User: The target is a PRD domain-containing protein from Pasteurellaceae.

Target sequence: MDIQSHLKMLQVRKLIDEQIVEIVFNAQDHLAQHWHVDVNTMQVQTLLVHLANALGRIKRQHCASPLHKDFQIKIQSAVCFPVVSAMHQDILDLIPFPIPDNEQTYFLANYYSLLLDQPDILKKCN

Starting nanobody, numbered sequentially: QVQLQESGGGLVQAGGSLRLSCAASGRTDSIKVIGWFRQAPGKEREFVTAIIWSDGSTNYADSVKGRFTISRDNAKNTAYLQMNSLKPEDTAVYYCAGLLGFWSTDENDYNYWGQGTQVTVSS

Co-folded model of the target and the binder:
Amino acid sequence: MDIQSHLKMLQVRKLIDEQIVEIVFNAQDHLAQHWHVDVNTMQVQTLLVHLANALGRIKRQHCASPLHKDFQIKIQSAVCFPVVSAMHQDILDLIPFPIPDNEQTYFLANYYSLLLDQPDILKKCN
Amino acid sequence: QVQLQESGGGLVQAGGSLRLSCAASGRTDSIKVIGWFRQAPGKEREFVTAIIWSDGSTNYADSVKGRFTISRDNAKNTAYLQMNSLKPEDTAVYYCAGLLGFWSTDENDYNYWGQGTQVTVSS
Repeated sequence: MDIQSHLKMLQVRKLIDEQIVEIVFNAQDHLAQHWHVDVNTMQVQTLLVHLANALGRIKRQHCASPLHKDFQIKIQSAVCFPVVSAMHQDILDLIPFPIPDNEQTYFLANYYSLLLDQPDILKKCN
Repeated sequence: QVQLQESGGGLVQAGGSLRLSCAASGRTDSIKVIGWFRQAPGKEREFVTAIIWSDGSTNYADSVKGRFTISRDNAKNTAYLQMNSLKPEDTAVYYCAGLLGFWSTDENDYNYWGQGTQVTVSS
């Protein structure tokens, strides 16, 4: 199922709204154009669906439990963390409402996983 | 692709135990998390527990903490759900699910699903 069809299904189920769909496509475009991410991979599609679902939860005043601290430390200690953090901040800037710290830990983990899957991004962004 | 197959469901008396298995096959190296969800008749599917495959970190819904234990066997690509002190409220179809991202209790994030296995707890 492609990202457009998946997001439409979430809209029909009233889990996300049109604002969230726009944010997710803007995030996809930014990752592709600025960060040179191959956005057609299953890993990136999963990341974008997670972003959509998280934003829907946040609008419903629900928040995920934080990522386990050992994983947070591992990510923060990684050599690639400055790129992870920069990607994260870029996407946060597209979102017109506050994101709880707990949800942000999962966003960071997903960008970390993305860089492991597409390490050439680090070379292209230097 | 990834296929997930649950086994171990059945009928058990209240206070009893069951052990569910979730065997993963195919491109299993892409899965980051294995989770268990359950759906009781007439209710929405709910998160039960999950394990991070790489380091074995776990999370449990409050309703099952202390009674259920998730574990993994990397050599068999299998996750286990040990269910102890079962209550009639635990009666449900139990689903194994695979997640390619890091950690979620939201069923809508999970990429792969098993067919489900029935657990029935009689009083």

Advisor: All structures and binding outcomes here are computed, and none has been checked by experiment.

User: Tell me whether p.Trp103Leu in the binder's CDR3 affects binding. The starting design has no reliable pose, so Trp103 has no known partners.

Advisor: It seems to: predicted binding improves, and this becomes the reference. Leu103 rests against target Phe71, where a smaller hydrophobic side chain may fit more easily.

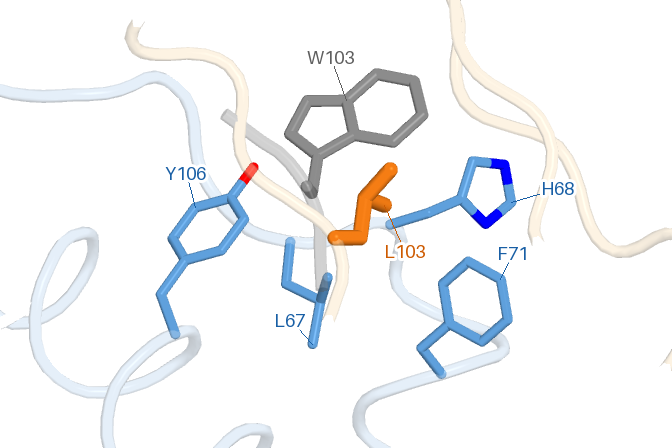
Binder p.Trp103Leu near target Leu67, His68, Phe71 and Tyr106, with the old side chain gray, the new one orange and target residues blue. The close-ups each come from a single predicted structure, whose polar contacts are dashed; the text goes by what most predictions agree on, which may be fewer bonds.

User: Indicate whether p.Lys32Ser with p.Leu103Trp raises, lowers or preserves binding. Lys32, in CDR1, forms a salt bridge with target Asp117, and Leu103 touches target Phe71.

Advisor: The pair lowers predicted binding sharply, leaving no dependable pose. Losing the charge or restoring the bulky ring could each be responsible.

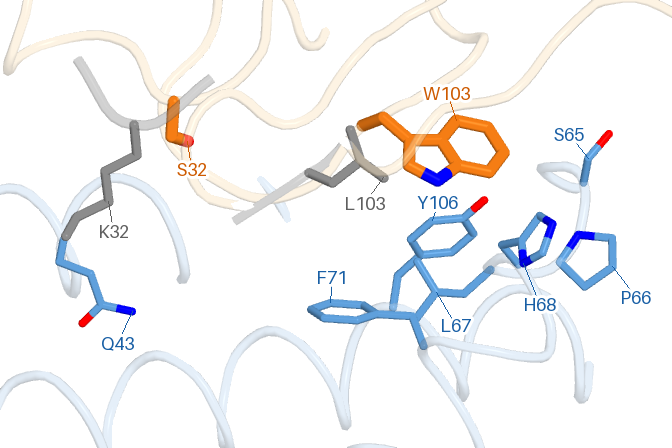
Binder p.Leu103Trp and p.Lys32Ser, with target Gln43, Leu67, Phe71 and Tyr106.

User: Before I order p.Phe102Pro, does it hurt binding? This CDR3 ring lies against target Leu67, Ala109 and Ser113.

Advisor: Yes, predicted binding suffers badly, and the pose becomes uncertain. Proline restricts the backbone, perhaps in a way this version of the loop cannot accommodate.

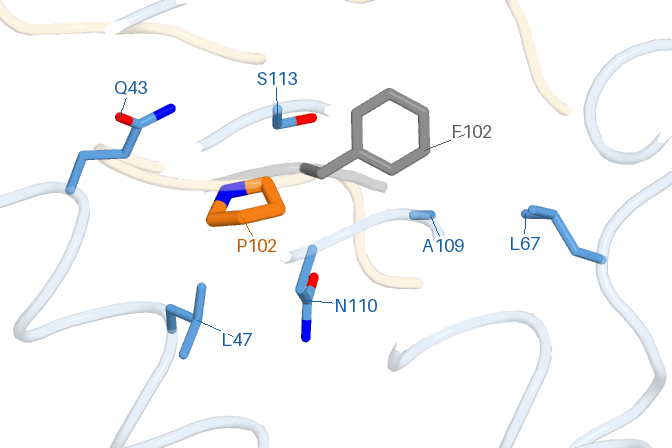
Binder p.Phe102Pro near target Leu67, Ala109, Asn110 and Ser113.

User: Does p.Leu100Ile in CDR3 affect binding? Leu100 contacts target Met42.

Advisor: It doesn't appear to in the predictions, so the reference stays. Ile100 also meets Met42, suggesting that either aliphatic shape suits this spot.

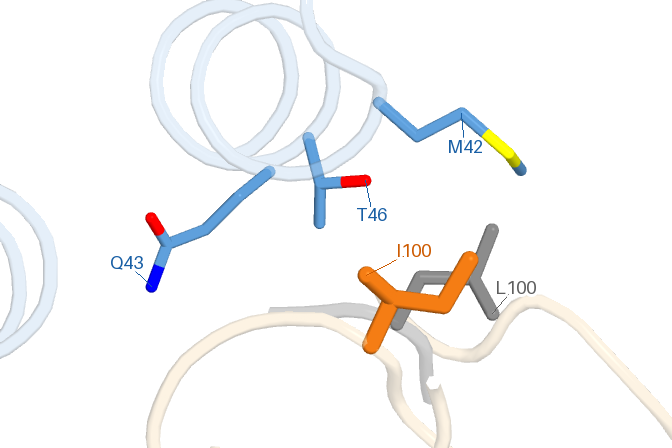
Binder p.Leu100Ile near target Met42, Gln43 and Thr46.

User: Does p.Val33Ser with p.Thr105Glu raise, lower or preserve binding? Val33, in CDR1, has no consistent partner, while Thr105, in CDR3, only grazes target Ala64 and Tyr106.

Advisor: The pair raises predicted binding greatly, and both substitutions join the reference. Ser33 still lacks a partner, but Glu105 nestles against target Ser65, hydrogen-bonding to its side chain and backbone. Binder Asn59 gains hydrogen bonds to target Tyr106 and the His68 backbone, and binder Lys32 reaches target Ser113. Glutamate's longer reach may anchor this target loop, though Ser33 could contribute indirectly.

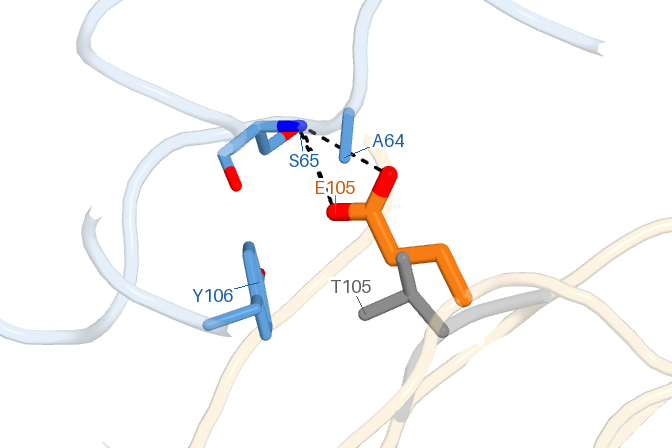
Binder p.Thr105Glu near target Ala64, Ser65 and Tyr106.

User: Before I order p.Phe102Leu with p.Glu105Thr, do they hurt binding? Phe102 now touches target Phe71, Tyr112, Ser113 and Leu116, and Glu105 holds target Ser65.

Advisor: Yes, modelled binding suffers greatly. Leu102 meets target Phe71, Ala109 and Ser113, while Thr105 finds no lasting partner. Releasing Ser65 is a plausible cause, but the two substitutions cannot be separated.

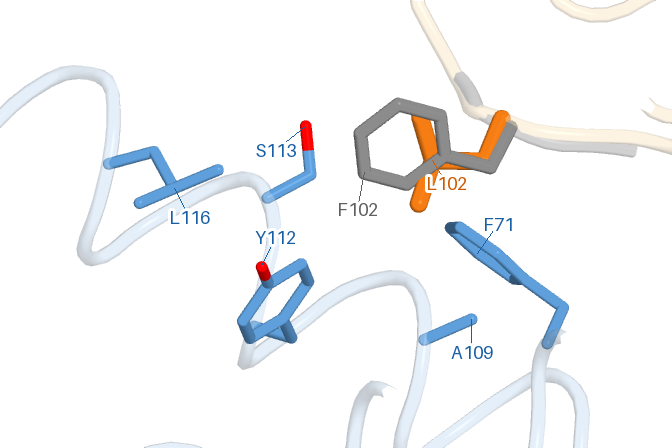
Binder p.Phe102Leu near target Phe71, Ala109, Tyr112, Ser113 and Leu116.

User: Tell me whether p.Asp109Ser in CDR3 affects binding. Asp109 leans on target His50 and hydrogen-bonds to target Asn53.

Advisor: It seems to: predicted binding weakens markedly. Ser109 keeps Asn53 but loses His50, and binder Glu105 loses its bond to the target Ser65 side chain. Serine may be too short to bridge both helix residues, and it lacks the charge.

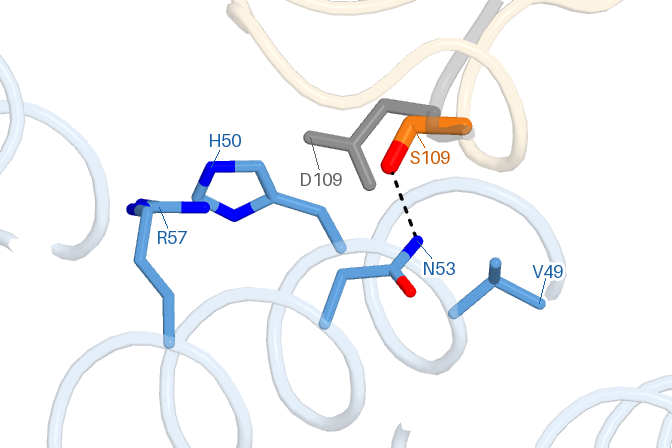
Binder p.Asp109Ser near target Val49, His50, Asn53 and Arg57.

User: Indicate which way p.Ser57Ile with p.Asp106Val moves binding, if at all. Ser57, in CDR2, brushes target Phe71, and Asp106, in CDR3, forms a salt bridge with target Arg57.

Advisor: They lower predicted binding steeply, and no reliable pose remains. Valine cannot pair with arginine's charge, which may explain it, although Ile57 could also be at fault.

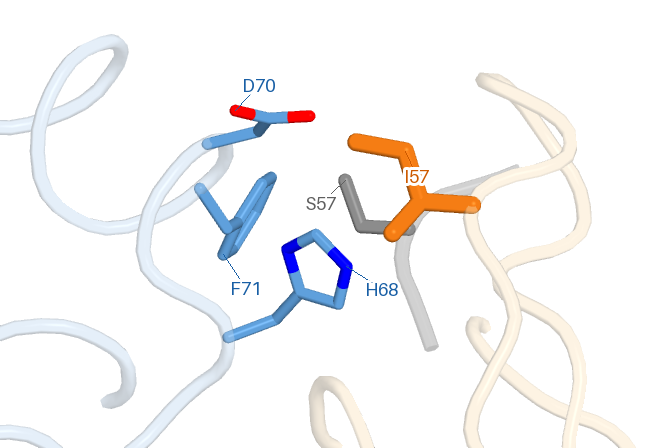
Binder p.Ser57Ile near target His68, Asp70 and Phe71.

User: Before p.Ile52Leu goes on the order sheet, does it hurt binding? This CDR2 residue sits against target Phe71.

Advisor: Yes, predicted binding suffers heavily. Leu52 still touches Phe71, but binder Phe102 leaves target Tyr112 for Leu67 and Ala109, and binder Asn59 releases the target His68 backbone. The altered branching may shift how the neighbouring loops sit.

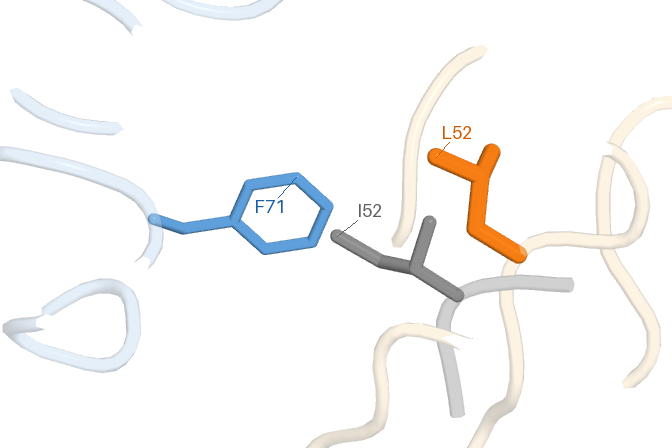
Binder p.Ile52Leu beside target Phe71.

User: Does p.Phe102Val with p.Asp106Leu affect binding? Phe102 covers target Phe71, Tyr112, Ser113 and Leu116, and Asp106 pairs with target Arg57.

Advisor: It seems to: computed binding weakens drastically, with no trustworthy pose. Again a hydrophobic residue replaces Arg57's partner, which suggests the salt bridge matters, though Val102 may share the blame.

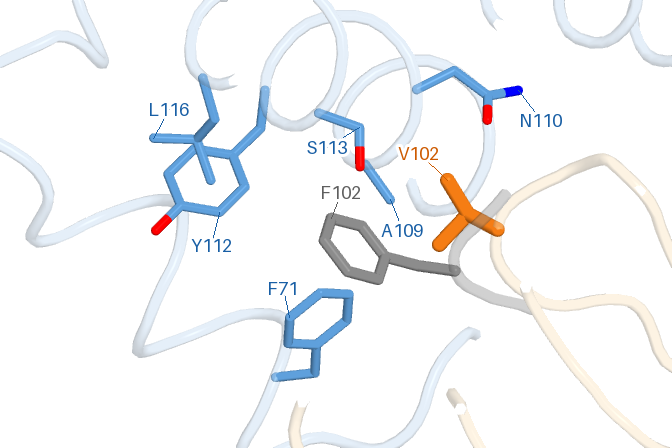
Binder p.Phe102Val near target Phe71, Tyr112, Ser113 and Leu116.

User: Does p.Asp55Ser with p.Leu103Gln raise, lower or preserve binding? Asp55, in CDR2, touches target Phe71 and forms a salt bridge with target Lys74. Leu103 now rests on target Leu67.

Advisor: The pair lowers predicted binding substantially. Ser55 makes no steady contact. Gln103 keeps Leu67 and hydrogen-bonds to target Tyr106 and the Pro66 and His68 backbones, but binder Asn59 loses its bonds to His68 and Tyr106. Glutamine may simply displace Asn59, and the missing salt bridge could also cost.

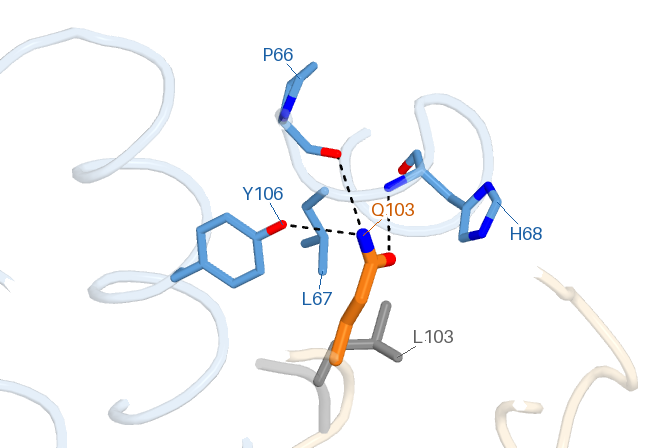
Binder p.Leu103Gln near target Pro66, Leu67, His68 and Tyr106.

User: Before I order p.Leu100Phe with p.Glu105Arg, do they hurt binding? Leu100 contacts target Met42 and Thr46, and Glu105 hydrogen-bonds to target Ser65.

Advisor: Yes, predicted binding suffers severely. Phe100 keeps both partners, though binder Asn111 loses its hydrogen bond to Thr46. Arg105 bonds to target Tyr106 and merely touches Ser65. That loop may prefer a hydrogen-bond acceptor, or the new ring may crowd Thr46.

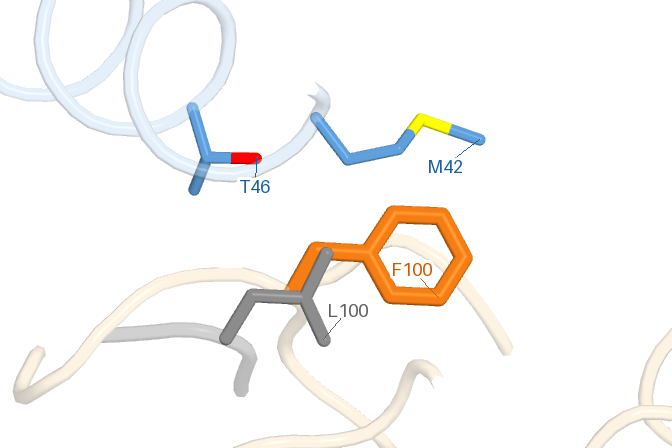
Binder p.Leu100Phe near target Met42 and Thr46.

User: Tell me whether p.Asp109Tyr affects binding. Asp109 engages target His50 and Asn53.

Advisor: It seems to: predicted binding weakens greatly, and the pose is no longer dependable. A large, uncharged ring probably fits poorly against this polar stretch of helix.

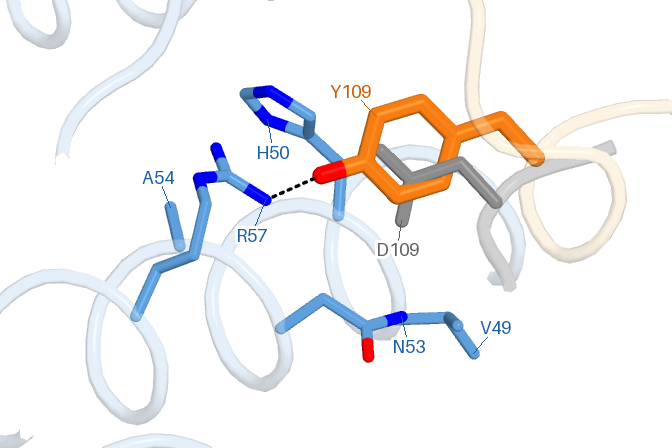
Binder p.Asp109Tyr near target Val49, His50, Asn53 and Arg57.

User: Indicate whether p.Leu103His raises, lowers or preserves binding. Leu103 lies against target Leu67.

Advisor: It lowers modelled binding sharply. His103 touches target Tyr106 instead, and the salt bridges from binder Lys32 to target Asp117 and binder Asp55 to target Lys74 vanish. Giving up the hydrophobic contact may shift the whole binder.

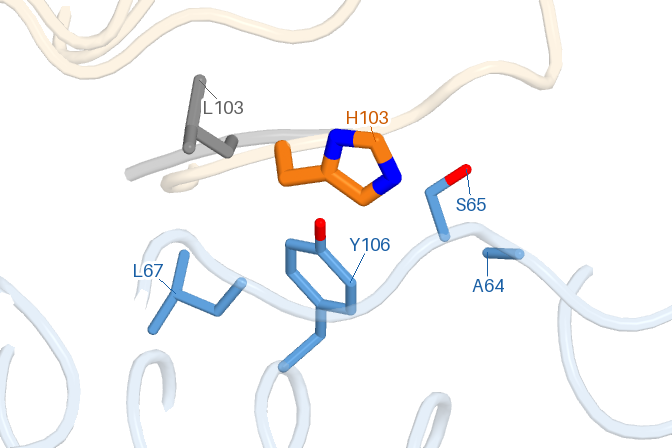
Binder p.Leu103His near target Ser65, Leu67 and Tyr106.

User: Before I order p.Phe102Pro on the current reference, does it hurt binding? Here Phe102 contacts target Phe71, Tyr112, Ser113 and Leu116.

Advisor: No, it actually helps predicted binding greatly, giving a new reference. Pro102 settles against target Ala109, Asn110 and Ser113, and binder Asp109 gains a hydrogen bond to target His50, although binder Lys32 leaves Ser113. This substitution fares badly in round three, before Ser33 and Glu105 arrive. With them present, proline may stiffen a loop that is already well placed.

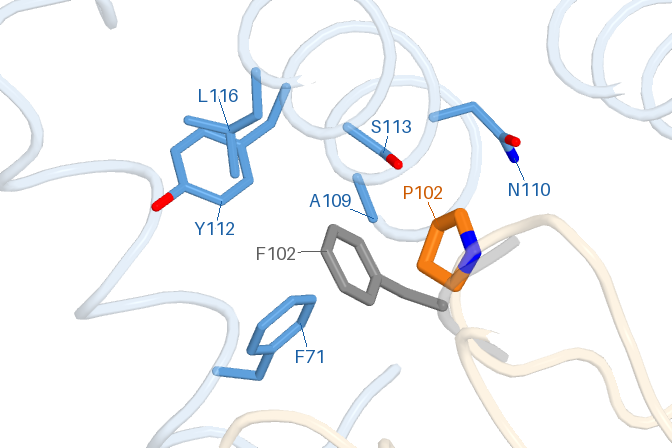
Binder p.Phe102Pro near target Phe71, Ala109, Asn110 and Ser113.

User: Does p.Asp109Trp affect binding? Asp109 now hydrogen-bonds to both target His50 and Asn53.

Advisor: It seems to: predicted binding weakens severely, leaving no reliable pose. As with tyrosine, a bulky ring seems a poor replacement for the compact carboxylate.

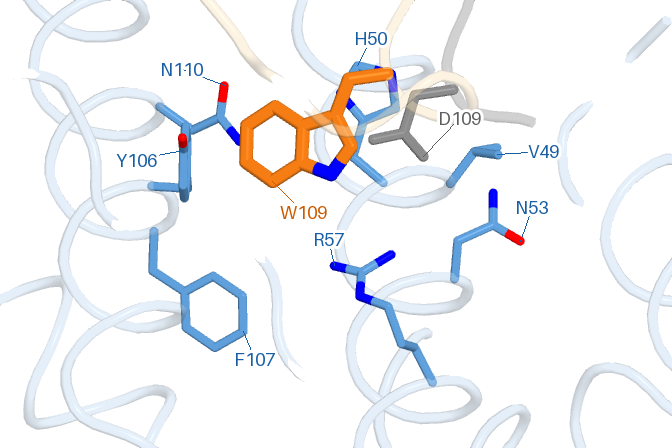
Binder p.Asp109Trp near target His50, Asn53, Arg57 and Tyr106.

User: Which design is best overall, and what does this target want?

Advisor: The round fifteen design carries p.Val33Ser, p.Phe102Pro, p.Trp103Leu and p.Thr105Glu. It is predicted to bind far better than the start, with a confidently modelled interface.

Final sequence: QVQLQESGGGLVQAGGSLRLSCAASGRTDSIKSIGWFRQAPGKEREFVTAIIWSDGSTNYADSVKGRFTISRDNAKNTAYLQMNSLKPEDTAVYYCAGLLGPLSEDENDYNYWGQGTQVTVSS

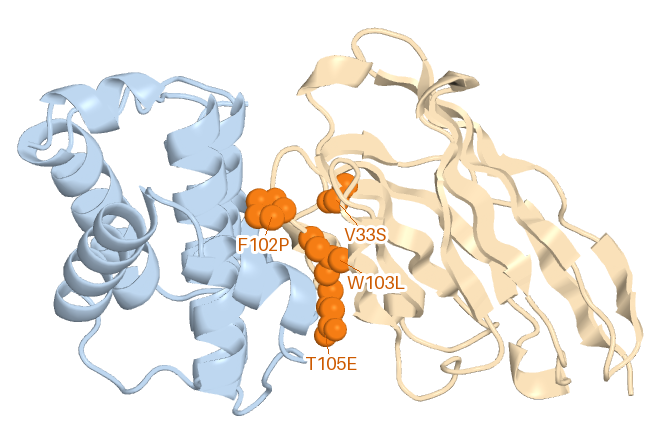
The whole final complex, with the target pale blue, the binder pale orange and side chains that differ from the start as orange spheres.

The predictions favor an acidic CDR3: Glu105 at target Ser65, Asp106 at target Arg57, and Asp109 at target His50 and Asn53. Binder Lys32 and Asp55 add salt bridges to target Asp117 and Lys74. Binder Asn59 hydrogen-bonds to target Pro66, His68 and Tyr106, binder Asn108 to target Arg13 and Asn53, and binder Asn111 to target Thr46.

For packing, they favor moderately sized nonpolar side chains: Ile52 on target Phe71, leucine or isoleucine at 100 on target Met42, and Leu103 on target Leu67. Pro102 suits the target helix around Ala109, but only with Ser33 and Glu105 in place.

They argue against serine or aromatic rings at binder position 109, tryptophan or histidine at 103, and leucine at 52. Replacing the charged residues at 32, 55, 105 or 106 also looks risky, though those losses always come alongside another substitution.